Target, a lipocalin-like domain-containing protein from Cytophagales: MKNIILAIFFLSLFFSCRPEFEDIRQPESRSAGLSGTWTLSSVFQVDEKAVSKGYPDFVQRIELTEKAGFNDYQLVLNQNSDGRPTSFEEVNSDAPEIIGITSGTWTLDDPDYPQELTFTNEAGKSFTMKISTYLGLAEGELNLSFSRIVDDEPIVTYEYKFVK

Starting nanobody, numbered sequentially along its chain: QVQLQESGGGLVQPGGSLRLSCAASGSSKTPLLMGWYRQDPGKGRELVALINDDGNTFYAGSVKGRFTISRDNAKNTVYLEMSSLKPEDTAVYYCNAAQYVGGGATKQFWGQGTQVTVSS

Co-folded model of the target and the binder:
Amino acid sequence: MKNIILAIFFLSLFFSCRPEFEDIRQPESRSAGLSGTWTLSSVFQVDEKAVSKGYPDFVQRIELTEKAGFNDYQLVLNQNSDGRPTSFEEVNSDAPEIIGITSGTWTLDDPDYPQELTFTNEAGKSFTMKISTYLGLAEGELNLSFSRIVDDEPIVTYEYKFVK
Amino acid sequence: QVQLQESGGGLVQPGGSLRLSCAASGSSKTPLLMGWYRQDPGKGRELVALINDDGNTFYAGSVKGRFTISRDNAKNTVYLEMSSLKPEDTAVYYCNAAQYVGGGATKQFWGQGTQVTVSS
């Protein structure tokens, strides 16, 4: 059966790859599913204090997409041939600011299971967003969020949904 | 910049009524959420009532059934009709408006406040 043959072949590759340990340890290899040209589809504001107090949905969550003018916004996430993050670019004509950095590099907090994307320009200014869920990523949906923290508690969260 | 001006406060006997008004100016866009807060001396501001641009309303439990918030989007004005007033309703009442300003940020704008005193 193919599994036994594949295991034997796989062991041969491991033995021959030992002198090049640096190439095996590439922390951004998990970024292949995150790269691409992502079009903003929706934006929500979540008032975390209103959530914790059990206030009505219209107080907890405000849909900003149309009401705040989030139109024609794209996030371009590039990768190299090994699938590691390289450059990023915002493509934005009239939408409100999201990242505040129009171009630079993007990096991951964890190569195996990233939870955060960090965007950095040449001057060293950075901005970090969380991957709020992996649900839908394989179908071309990227869910990012940004929270403002006061006294170690999130007080407001912005949820950004992208599609490709 | 949104600027808020409250009016309609005053001295009233228990069981009386007042109507507060808050006119918003300085922006062409209607605030997405407006409301009334109140503050006793030495305490934080307490939510009283909220209204969104679609007319959905929310009330603190202490005022539900006695206070009514309403909004005239054409005038950018929010109202608080207060009835069956109690001494514990005595406070400075502040109008609030919230607007999204970009960069993952929402600004809140406050009026200068109007005093409501309920005294026997």

The site spans target helix residues F58, V59, L64, K67 and A68, strand residues including Q45, I62, R148 and Y158, and loop residues including Y55, P56, F70 and P96 to G100. The binder's CDR2 covers the region around target F58 and K67, while CDR3 reaches P96, R148 and Q45. All structures and outcomes here come from computed predictions, with no affinity measured. Mutations are always in the binder, and each mutant is compared with the working design, the best so far.

D54->N/N56->R/T57->S/G103->E is predicted to impair binding. Neutral N54 gives up the salt bridge to target K67. In CDR3, E103 loses the backbone hydrogen bonds to target E97 and R148, and G104 loses its own to R148. Either set of losses could contribute.

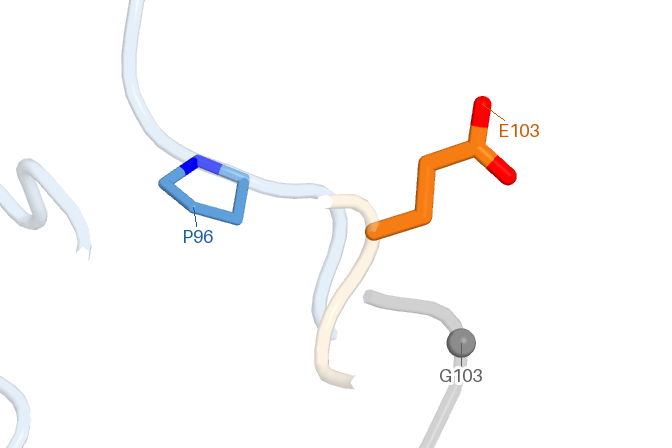
G103->E near target P96, with the old binder overlaid on the new pose (old side chain gray, new orange, target blue). Throughout, dashed lines are the polar contacts of just the one model drawn; a bond that most other predictions lack is treated as absent in the text.

L33->Y/Y100->D scores far below the working design, and no reliable pose emerges. Binder Y100 had rested against target L64, F70, P96 and Y158. A small, charged aspartate probably suits that hydrophobic pocket poorly, though the bulkier Y33 in CDR1 may also matter.

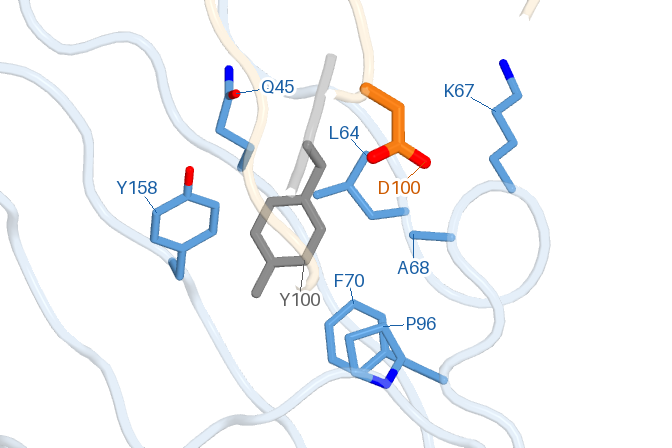
Y100->D with target Q45, L64, K67, A68, F70, P96 and Y158.

F58->M/G103->L ranks better and becomes the working design. Flexible M58 keeps the phenylalanine's contacts with target Y55, P56 and F58. L103 retains both backbone hydrogen bonds and adds packing against target E97, while binder L32 and L33 gain contact with target I62 and F58. The extra buried surface plausibly helps.

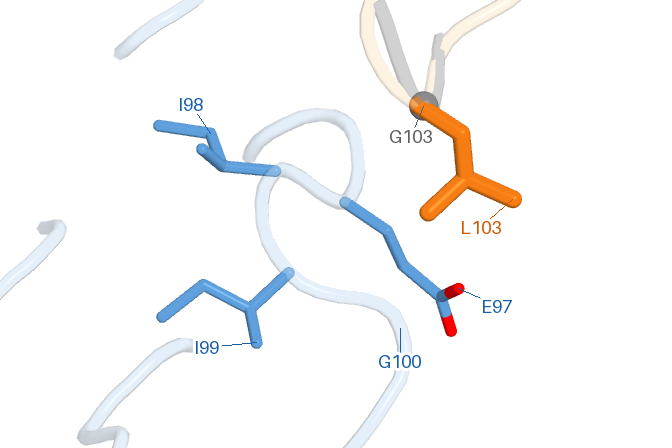
G103->L beside target E97, I98, I99 and G100.

T57->A/Q99->I/G104->E/T106->S is disfavored by the calculation. E104 loses the backbone hydrogen bond to target R148, and L103 loses its bonds to E97 and R148, suggesting a displaced CDR3 tip. S106 keeps its bond to target Q45 but holds Y158 only through a backbone bond.

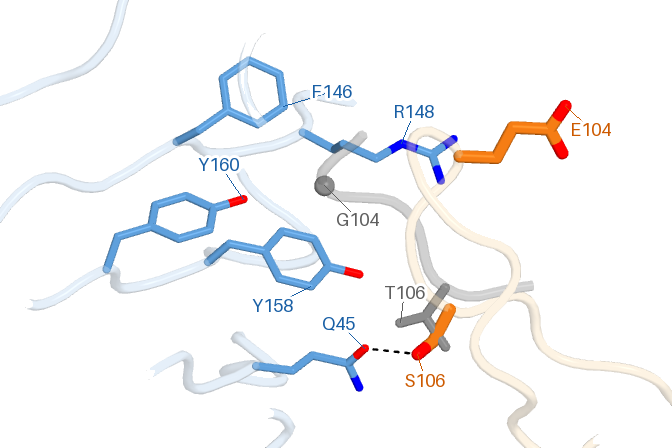
T106->S and G104->E with target Q45, F146, R148, Y158 and Y160.

L50->I/D54->E scores level with the working design and is not kept. Both CDR2 mutations conserve their chemistry: I50 still meets target V59, and E54 still pairs with K67.

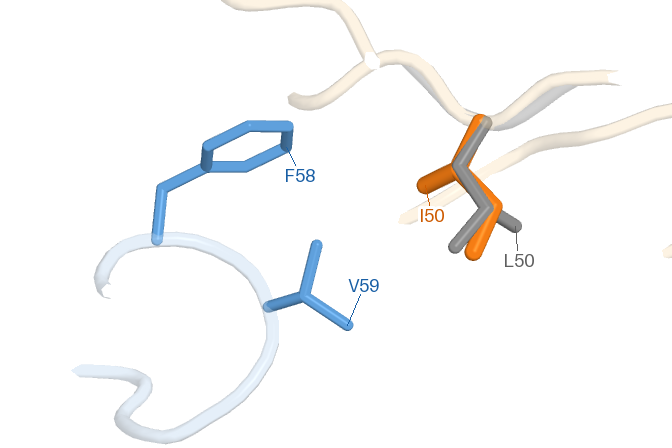
L50->I next to target F58 and V59.

L50->I/D53->N/Y100->W/G104->N is far inferior by the score. N53 cannot form the salt bridge to target K67, W100 stays in the pocket but loses Y158, and I50 now only grazes V59. N104 gains hydrogen bonds to target Y160 and the I98 backbone, plus contact with F146 and Y158, which apparently do not compensate.

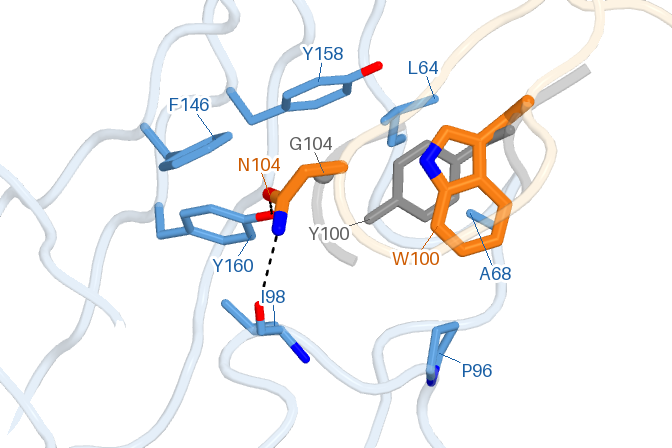
Y100->W and G104->N among target L64, A68, P96, I98, F146, Y158 and Y160.

D54->E/T57->A/Q99->I/T106->S is predicted to improve binding, and all four mutations carry forward. The contacts do not explain why: S106 reproduces threonine's bonds to target Q45 and Y158, A57 and I99 contribute little directly, and E54 loses the K67 salt bridge. That bridge therefore seems dispensable. Three of these mutations appeared earlier alongside G104->E, which points to E104 as a possible cause of that setback.

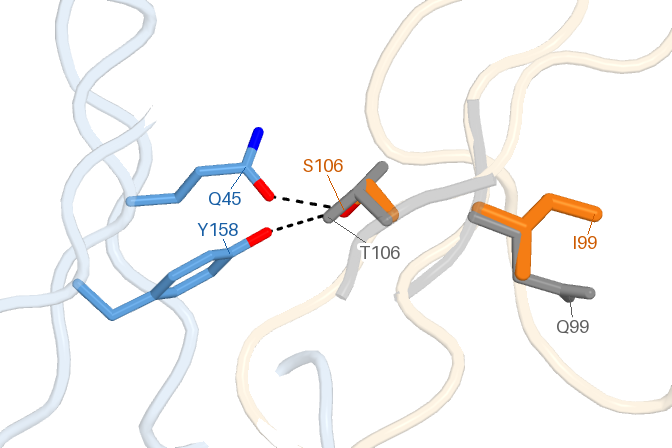
T106->S and Q99->I with target Q45 and Y158.

N52->V/M58->L/Y100->I/A105->Y ranks much worse. Of the tyrosine's pocket contacts, I100 keeps only target A68, probably because it lacks the ring's reach and flat face. L58 loses target F58, and Y105 adds no firm contact for its bulk. Binder L33 and L50 also lose their packing, and L103 its bond to target R148.

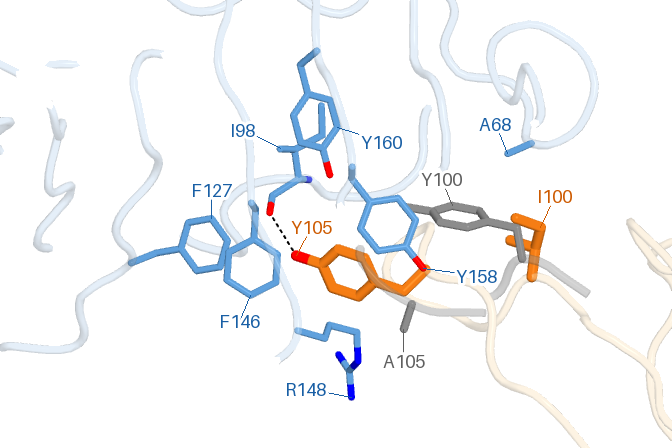
Y100->I and A105->Y with target A68, I98, F127, F146, R148, Y158 and Y160.

A98->Q scores above the working design and replaces it. Alanine at this CDR3 position made no lasting contact, whereas glutamine reaches target Q45 and hydrogen bonds to it. Since the mutation stands alone, the gain belongs to it, most likely through the new bond.

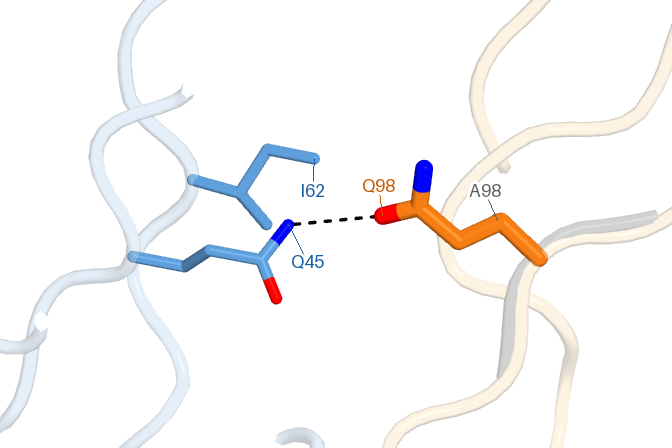
A98->Q near target Q45 and I62.

G104->E alone is predicted to impair binding. The backbone bond to target R148 survives, but the glutamate forms no salt bridge with it. Neighboring L103 gains contact with target I98 and loses its backbone bond to E97. In this setting, glycine may let the loop bend more favorably.

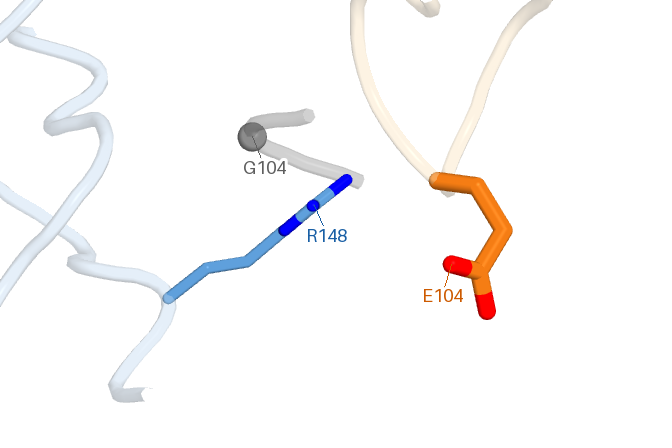
G104->E beside target R148, with the old binder overlaid on the new pose.

Q98->N/A105->G is inferior by the score. Asparagine is one methylene shorter than glutamine and loses the hydrogen bond to target Q45, consistent with a need for length here. Binder Y100 also loses target Y158, and L103 its bond to E97, so G105 may share responsibility.

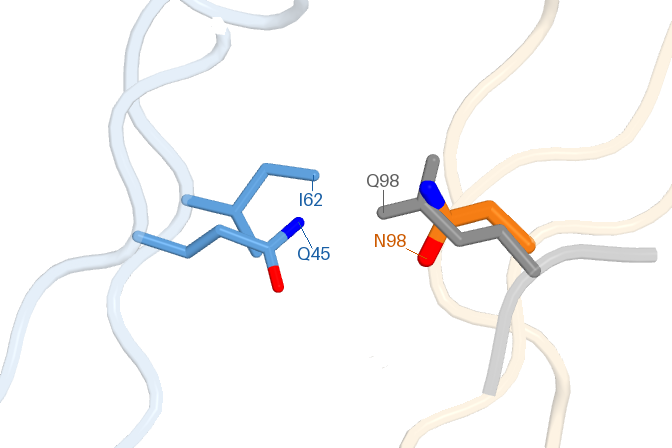
Q98->N with target Q45 and I62.

L50->F/N56->V/Y100->K/A105->V is strongly disfavored by the calculation, which cannot place the binder with confidence. Lysine would bring a charge into the tyrosine's hydrophobic pocket, close to target K67, and F50 might crowd target V59. Without a pose, these explanations remain tentative.

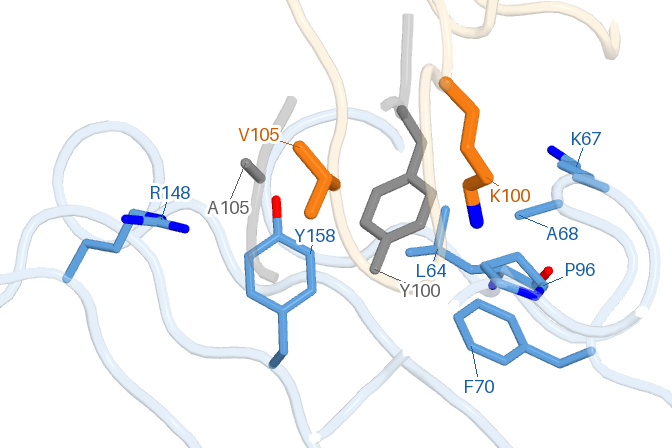
Y100->K and A105->V overlaid on the earlier design's pose, with target L64, K67, A68, F70, P96, R148 and Y158.

A57->T/G104->E/A105->G/Q108->H ranks about even with the working design, which stays. L103 trades its bond to target E97 for packing against I98 and G100, while T57 and H108 add no firm contact. Glycine at 105 may restore flexibility lost at 104, but this mutant does not isolate that effect.

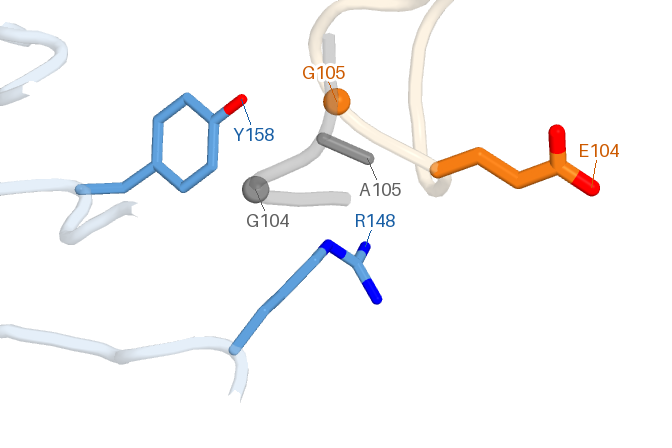
G104->E and A105->G near target R148 and Y158, with the old binder overlaid on the new pose.

K29->G/V101->L/G104->E/A105->G is superior by the score and is adopted. Neither G29 nor L101 engages the target steadily, but binder T30 in CDR1 now lies against target K67, perhaps helped by losing the like-charged K29. L103 again loses its bond to target E97 and gains G100. The previous mutant shared E104 and G105, so the advantage may come from G29 or L101.

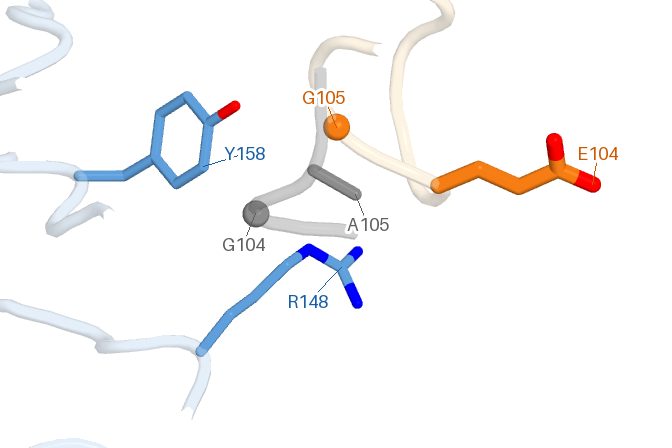
G104->E and A105->G with target R148 and Y158, the old binder overlaid on the new pose.

N52->L/D53->Y/N56->D/E104->Y scores far below the working design. Y53 touches target K67 but cannot replace the salt bridge. L52 gains target I62, yet binder L33 loses target F58, and both L50 and M58 lose V59, suggesting a poorer fit along the helix. Y104 keeps only the existing backbone bond to target R148.

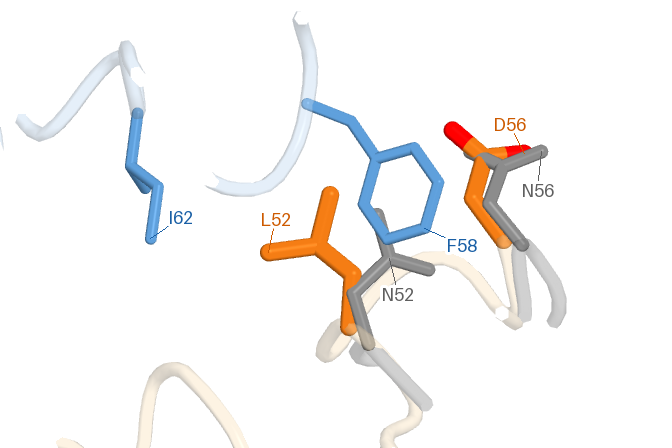
N52->L and N56->D beside target F58 and I62.

The best design overall is thus the one completed by K29->G/V101->L/G104->E/A105->G. It ranks far better than the start, and its interface is predicted with confidence.

Final sequence: QVQLQESGGGLVQPGGSLRLSCAASGSSGTPLLMGWYRQDPGKGRELVALINDEGNAMYAGSVKGRFTISRDNAKNTVYLEMSSLKPEDTAVYYCNAQIYLGLEGSKQFWGQGTQVTVSS

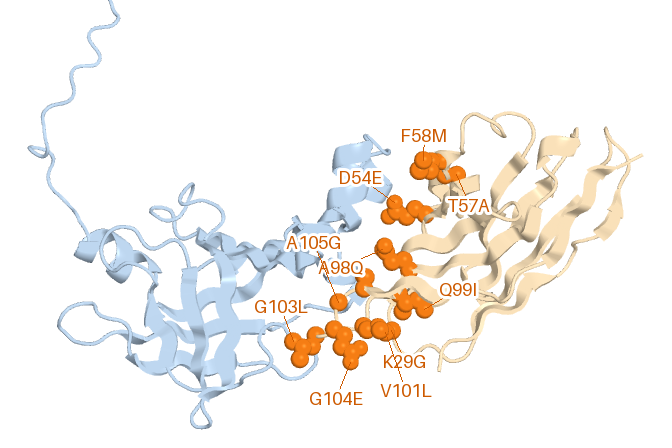
The whole final complex, with the target pale blue, the binder pale orange and side chains that differ from the start as orange spheres.

The predictions favor tyrosine at binder position 100, against target L64, A68, F70, P96 and Y158, and aspartate at 53, paired with target K67. Every mutant replacing either ranks far worse, although each also carries other mutations. They favor hydrophobic cover of target Y55 to L64 by binder L32, L33, L47, L50 and M58, with N52 and N56 retained beside target F58.

In CDR3, the calculation prefers a long amide at 98 to reach target Q45, leucine at 103 against the E97 to G100 loop, and a small hydroxyl side chain at 106 for Q45 and Y158. It argues against charged or non-aromatic residues at 100, removing the charge at 53, disturbing the backbone bonds from 103 and 104 to target R148, and introducing E104 on its own.